# Mutational steps in a nanobody designed against a Castellaniella tautomerase family protein

The starting design was a 125-residue nanobody (VHH) directed at a tautomerase family protein from Castellaniella sp. All structures and effects on binding described here came from computation, not experiment. Residues are numbered sequentially along each chain, without an antibody numbering scheme.

Target sequence: MPFLKIHVAAQRSDEQKTHLVRECAQAVSTALDVPGRVVHVFLNAYGPESALIGQDPAAEMVLYELYLLEGRDTQEKEAAIAALNAVSERCLGVSAQATRSIIHDLARENYGTAGGISALKAGL

Starting nanobody: QVQLVESGGGSVQAGGSLRLSCAASGKTSSIHVMGWFRQAPGKEREGVAALIVLLRNKYYADSVKGRFTVSLDNAKNTVYLQMNSLKPEDTALYYCAATTERITKLLGVEKYSYWGQGTQVTVSA

In silico complex, binder last:
């Protein structure tokens, strides 16, 4: 934990997507001051059959969903949002105006850790 | 084998700010949780804030939420308590504490093994 899901409504190469995943992991690690080994990133790409962006068939978007355990302040969340927007622009050329982020703040009992123990019971 | 040294206490008027520091030394890589506690005269020691070192998630007593911020500079092995909008009821001796154990009650005194000497915070009306 943190966990990041990346939704890419843009056609990009496998190399570009791999680069995005690695750069997003680094950006989250830096913004939240956590080791890289606790950051996990998953990416889904969507063709025009699977995404519609404001009724514009040519529009592109990146949507981030960042899952955090409770206890992050607003400034940390804002830094993470800004850093992720910069990564999508740098790695994919998707404008910050076409990028959105959703932060999911999880109570410790709402996150199951390795071995099927909640973060609360695991003392995280 | 963890030593904790607090600093930054003092006197301030209500509405003011103070920043406490707690420098950790010794086997600091074994620390799992760092916390701030306080004790006013005639009262029991109470948890104020806690930080889990690995994940940097932070926990606060309801009485200080939104006013106090705990943070960690891991390179310096130093935890901070930024205290804003101070009130006379925040007057207390403030202690830094640490544990090498995983604990569920992060603001509970009983699980913390290492303690600093305390630093006085006095907030005048």
């Amino acid at each position: 934990m943190p966990f990041l899901k990346i939704h890419v409504a843009a056609q990009r190469s496998d190399e570009q997507k791999t680069h995005l995943v690695r750069e997003c992991a680094q950006a989250v690690s830096t913004a939240l001051d956590v080791p890289g080994r606790v950051v996990h990133v998953f990416l889904n790409a969507y063709g025009p059959e699977s995404a519609l962006i404001g009724q514009d068939p040519a529009a592109e978007m990146v949507l981030y969903e960042l899952y955090l355990l409770e206890g992050r302040d607003t400034q940390e969340k804002e830094a993470a949002i800004a850093a992720l927007n910069a990564v999508s622009e740098r790695c994919l050329g998707v404008s910050a105006q076409a990028t959105r982020s959703i932060i999911h703040d999880l109570a410790r009992e709402n996150y199951g850790t390795a071995g099927g123990i909640s973060a609360l019971k695991a003392g995280l | 084998q963890v030593q904790l040294v607090e600093s930054g206490g003092g006197s301030v008027q209500a509405g003011g700010s103070l920043r406490l520091s707690c420098a950790a030394s010794g086997k600091t890589s074994s620390i799992h949780v760092m916390g701030w506690f306080r004790q006013a005269p005639g009262k029991e020691r109470e948890g104020v804030a806690a930080l889990i070192v690995l994940l940097r998630n932070k926990y606060y007593a309801d009485s200080v939420k939104g006013r106090f911020t705990v943070s960690l500079d891991n390179a310096k092995n130093t935890v901070y308590l930024q205290m804003n909008s101070l009130k006379p009821e925040d007057t207390a001796l403030y202690y830094c504490a640490a544990t090498t154990e995983r604990i569920t009650k992060l603001l509970g005194v009983e699980k913390y093994s290492y303690w600093g000497q305390g630093t006085q915070v006095t907030v005048s009306a």

The nanobody sat on a site composed of loops and helices, with CDR2 making most of the contacts. Its I52, L54 and L55 covered a nonpolar patch formed by target P35, V38 and L124. Binder R56 and K58 formed salt bridges, the first with target D33 and the second with target D73 and E76, while binder Y59 lay against target E70 and R108. CDR3 reached target R108, K121 and A122, and H32 of CDR1 hydrogen-bonded to the backbone of target G123.

At each step, a script introduced one or more mutations into the template, meaning the best design up to that point, and the variant was compared with it.

## Step 1. I52N

Our model estimated that I52N left binding about the same. In CDR2, isoleucine had rested against target L124, whereas the polar asparagine only grazed G123 and L124. Binder H32 and Y59 each lost a hydrogen bond, to target G123 and R108 respectively, and binder L106 lost contact with R108, while binder N57 gained contact with target G71. The tolerance suggested that none of the lost contacts was essential. The template was retained.

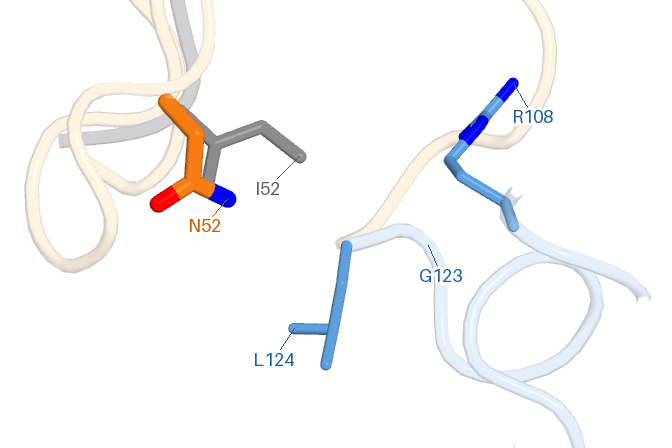
I52N beside target R108, G123 and L124, with the old side chain in gray, the new one in orange and target residues in blue. Only one of the repeated predictions is pictured each time, with dashes for its possible hydrogen bonds; the discussion ignores those that don't recur across predictions.

## Step 2. L54R

With L54R in place, predicted binding was far weaker than for the template. The CDR2 leucine had lain against target P35 and V38, but the variant could not be placed reliably, leaving its contacts unknown. A charged side chain probably suited this nonpolar surface poorly, especially with the positive target R37 nearby. The mutation was discarded.

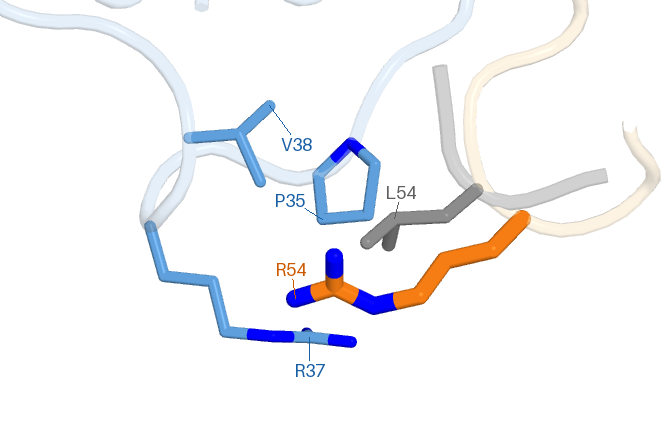
L54R with target P35, R37 and V38.

## Step 3. K58R

For K58R, predicted affinity was essentially unaltered. The CDR2 lysine had formed salt bridges with target D73 and E76 and a backbone hydrogen bond with G71. Arginine kept the E76 bridge and touched G71, but lost the other two interactions and approached the like charge of target R72. Binder N57 gained contact with target L69, and the backbone of binder I103 bonded to target R108. Gains and losses may have balanced, and the template stayed as it was.

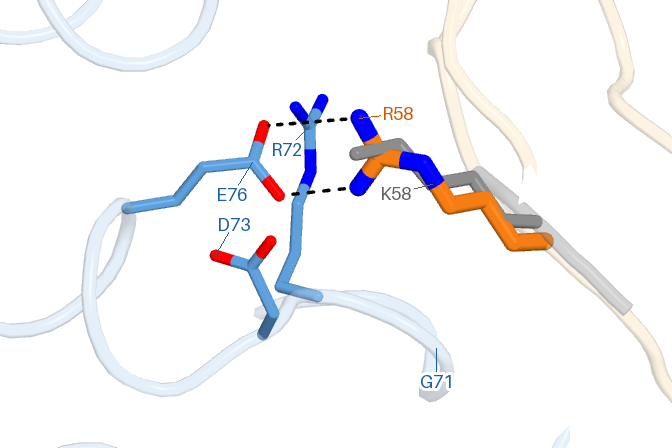
K58R among target G71, R72, D73 and E76.

## Step 4. L54F

Carrying L54F, the binder formed a modelled interaction that roughly matched that of the template. Phenylalanine preserved the leucine's contacts with target P35 and V38 and added R37, while binder Y59 lost its hydrogen bond to target R108. The patch apparently accepted a larger nonpolar group without rewarding it. Leucine was kept.

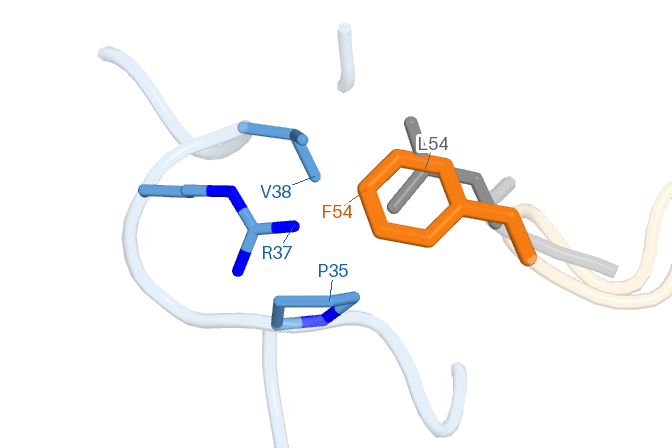
L54F next to target P35, R37 and V38.

## Step 5. H32F, I52L, L55M and R56V

After H32F, I52L, L55M and R56V, computed binding deteriorated sharply. No dependable binding geometry emerged. The mutations, one in CDR1 and three in CDR2, removed the histidine bonded to target G123, reshaped two side chains touching target L124 and eliminated the charge paired with target D33. Their individual effects could not be separated, and none was carried forward.

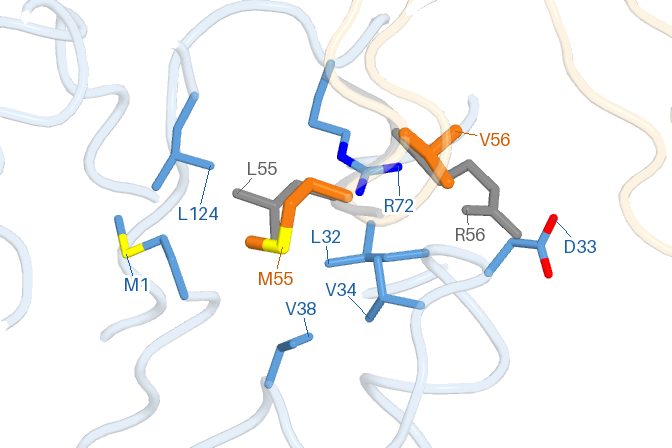
L55M and R56V superposed on the template's pose, near target D33, V38, R72 and L124.

## Step 6. N57Y, K58L, I103N and L106D

The variant with N57Y, K58L, I103N and L106D was predicted to bind worse than the template. Its position on the target was uncertain. In the template, N57 of CDR2 and I103 of CDR3 had made only marginal contact, but K58 had paired with target D73 and E76, and L106 had leaned on target R108. Losing the salt bridges or the nonpolar contact could have contributed, although no single cause was isolated. The set was dropped.

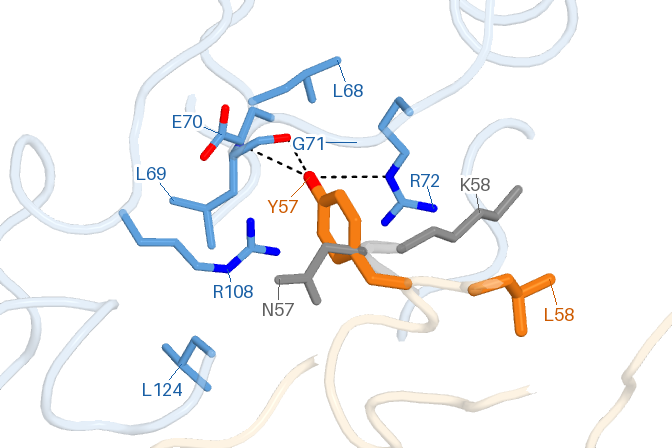
N57Y and K58L alongside target L69, E70, G71 and R72.

## Step 7. R56P

Our model estimated that R56P greatly diminished binding. The CDR2 arginine had engaged target D33 through close contact, a salt bridge and a hydrogen bond to its backbone. The variant had no trustworthy pose. Proline can supply neither polar interaction and restricts the main chain, so both lost bonding and a distorted loop were plausible causes. The template was unchanged.

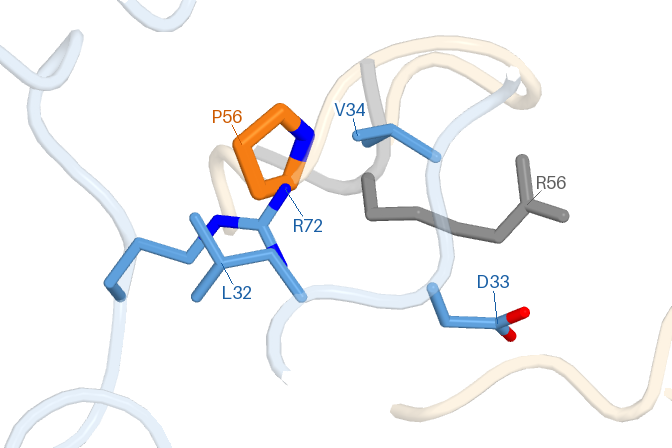
R56P overlaid on the template's pose, with target L32, D33, V34 and R72.

## Step 8. Y59F

With Y59F in place, binding was predicted to be stronger than for the template. The CDR2 tyrosine had hydrogen-bonded to target R108 and the backbone of L124. Phenylalanine, which lacks the hydroxyl, lost both bonds but kept the ring against target E70 and R108. The ring therefore seemed to be the useful part. A hydroxyl at an interface must give up bound water, and its new bonds may not have repaid that cost here. This variant became the template.

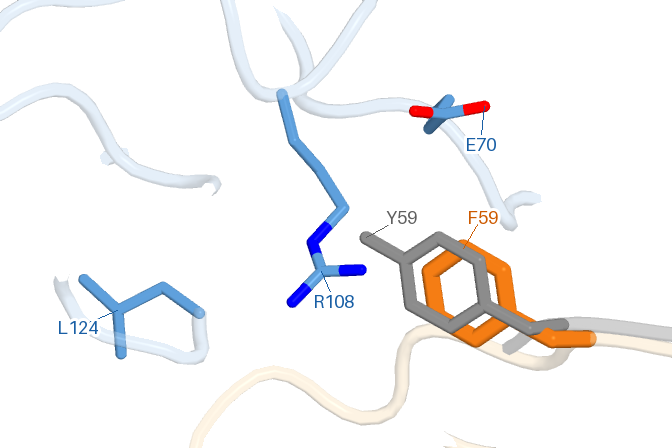
Y59F with target E70, R108 and L124.

## Step 9. L54I

For L54I, predicted affinity was reduced. Leucine had fitted against target P35 and V38, whereas isoleucine only brushed V34, P35, R37 and L124. Binder N57 lost a hydrogen bond to the backbone of target E70, and binder R102 gained one to that of A122. Since phenylalanine had been tolerated, nonpolar character alone seemed insufficient, and isoleucine's branch near the main chain may have hindered the fit. The mutation was not kept.

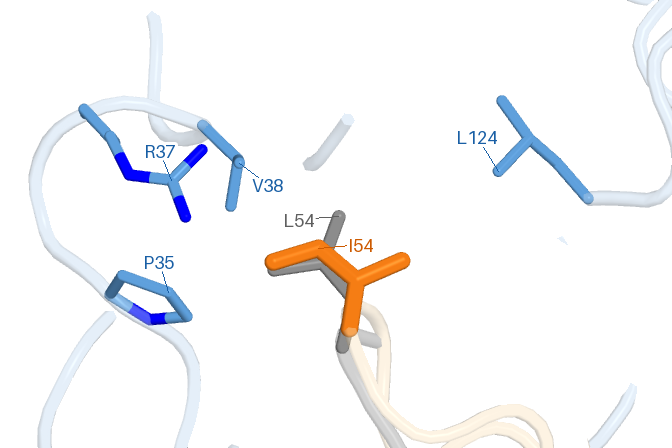
L54I near target P35, R37, V38 and L124.

## Step 10. R56K

Carrying R56K, the binder formed a stronger modelled interaction than the template did. In that template, arginine had touched target D33 and formed a salt bridge with it. Lysine kept the contact but hydrogen-bonded to the D33 backbone in place of the bridge. Its smaller charged tip may have fitted this loop better, though the contacts did not fully explain the gain, as the starting arginine had made such a bond too. R56K joined Y59F in the template.

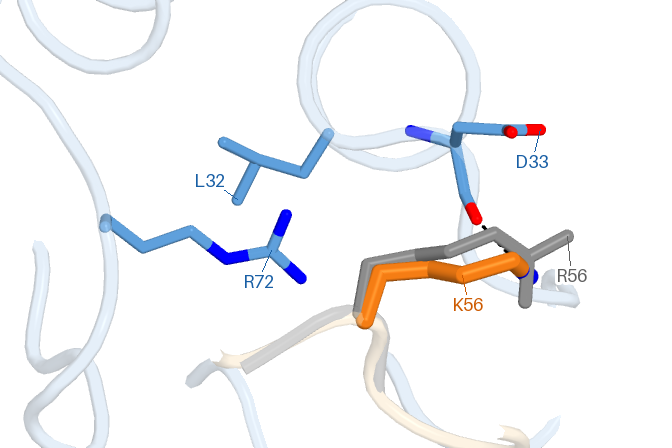
R56K beside target L32, D33 and R72.

## Step 11. I52Y, L54G, K58Y and F59R

Following I52Y, L54G, K58Y and F59R, computed binding deteriorated severely. The model did not settle on a reliable complex. Within CDR2, the mutations added bulk near target L124, removed the side chain touching P35, abolished the salt bridge to E76 and introduced a positive charge where the ring had met R108. Any of these could have been unfavorable, and all four were discarded.

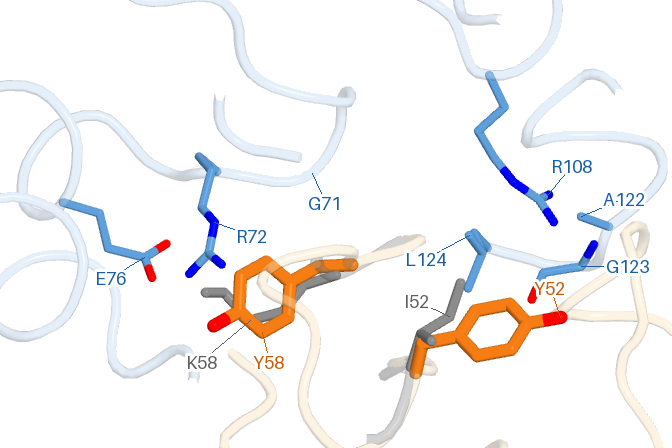
K58Y and I52Y superposed on the template's pose, with target G71, R72, E76 and L124.

## Step 12. S30E, T104M, K105E and G108A

The variant with S30E, T104M, K105E and G108A was predicted to bind better than the template. Of these binder positions, only 104 in CDR3 touched the target steadily. Threonine had contacted target L120, and methionine reached both L120 and K121 while keeping the backbone hydrogen bond to target R108. Its long nonpolar side chain plausibly suited the leucine and the hydrocarbon stem of the lysine.

The other mutations, at 30 in CDR1 and at 105 and 108 in CDR3, could have acted through overall charge or loop shape, so the gain could not be assigned to T104M alone. All four entered the template.

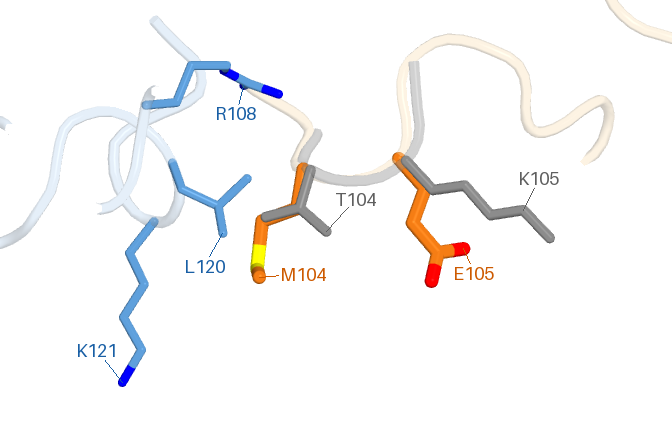
T104M and K105E with target R108, L120 and K121.

## Step 13. L55W, K56R, R102V and I103F

Our model estimated that L55W, K56R, R102V and I103F together weakened binding greatly. The variant's placement was too uncertain to read contacts from. In CDR2, tryptophan may have crowded the space that leucine had filled against target V38 and L124, and K56R reversed an earlier favorable mutation. The CDR3 mutations altered residues that had met target A122 and R108. No one mutation could be held responsible, and the template was retained.

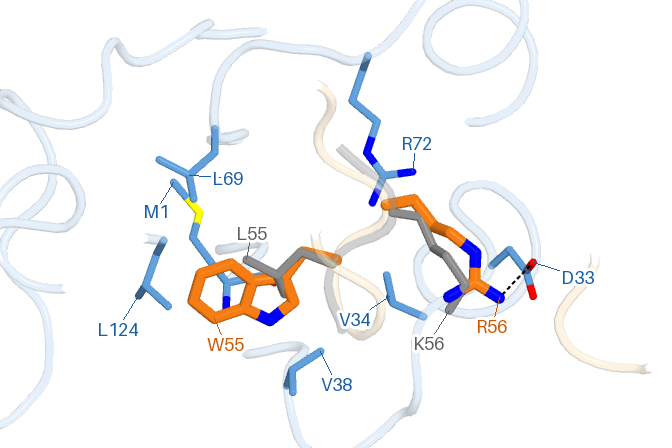
L55W and K56R near target D33, V38, R72 and L124.

## Step 14. I52M, L55D, N57F and I103T

With I52M, L55D, N57F and I103T in place, expected binding was much weaker than for the template. No credible pose was obtained. Previously, binder I52 and L55 had covered target L124, N57 had bonded to the backbone of target E70, and the I103 backbone had bonded to target R108. An aspartate facing nonpolar target V38 and L124 was a likely liability, but it was not tested alone. The set was rejected.

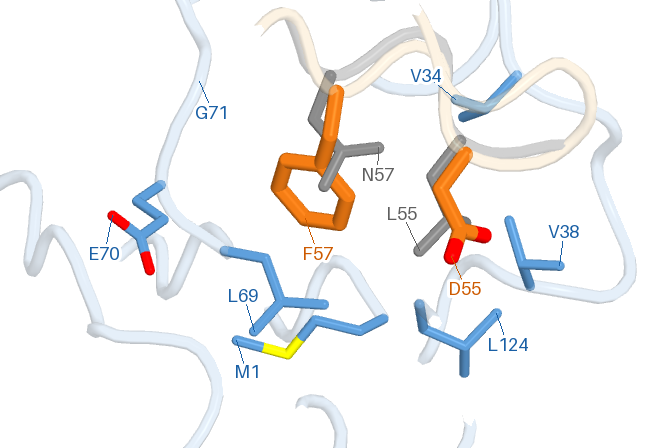
N57F and L55D overlaid on the template's pose, with target V38, E70, G71 and L124.

## Step 15. H32N

For H32N, predicted affinity was about the same. This CDR1 histidine no longer made steady contact with the target in the template, and neither did asparagine, which was consistent with the neutral result. Histidine was kept.

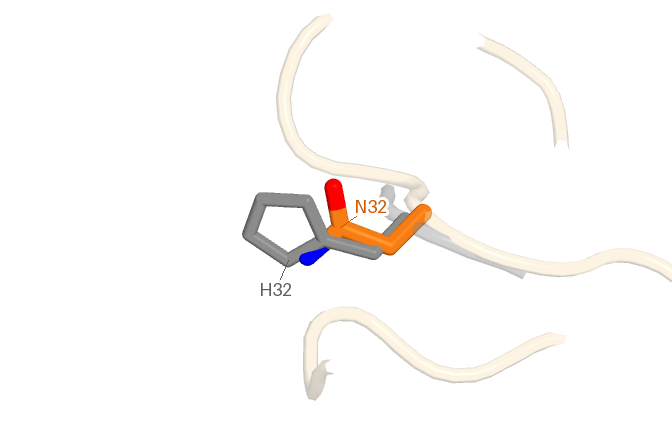
H32N, with no target residue close enough to be drawn.

## The final design

The best design was the template from step 12, carrying S30E, R56K, Y59F, T104M, K105E and G108A. It was predicted to bind far better than the starting nanobody, with moderate confidence in the modelled interface.

Final nanobody: QVQLVESGGGSVQAGGSLRLSCAASGKTSEIHVMGWFRQAPGKEREGVAALIVLLKNKFYADSVKGRFTVSLDNAKNTVYLQMNSLKPEDTALYYCAATTERIMELLAVEKYSYWGQGTQVTVSA

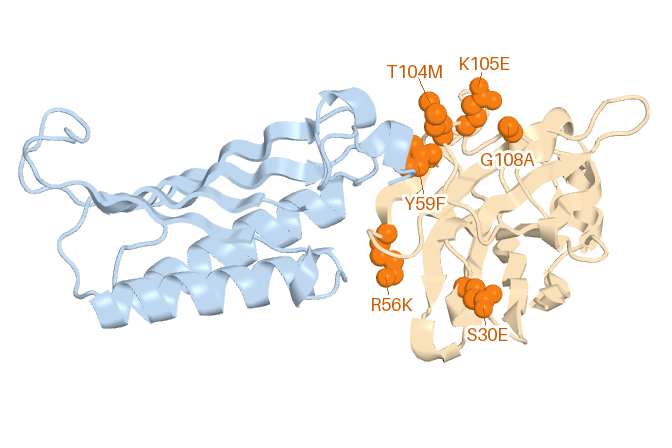
The whole final complex, with the target in pale blue, the binder in pale orange and side chains that differ from the start as orange spheres.

## What the predictions favored for this target

CDR2 carried most of the interface. Against target P35 and V38, the predictions favored leucine or phenylalanine at binder position 54. Binder L55 covered target V38 and L124 and was replaced only in unfavorable combinations, whereas position 52 tolerated asparagine. Around this patch, the preferred residues were lysine at 56 for target D33, lysine or arginine at 58 for target E76, and phenylalanine over tyrosine at 59 for target E70 and R108.

In CDR3, the backbone at 103 and 104 bonded to target R108, and methionine at 104 covered target L120 and K121, although its benefit was seen only alongside three other mutations.

The predictions argued against arginine or isoleucine at binder position 54 and proline at 56. They also disfavored extensive changes to the contact residues, since every variant with several CDR2 mutations at once was computed to bind worse.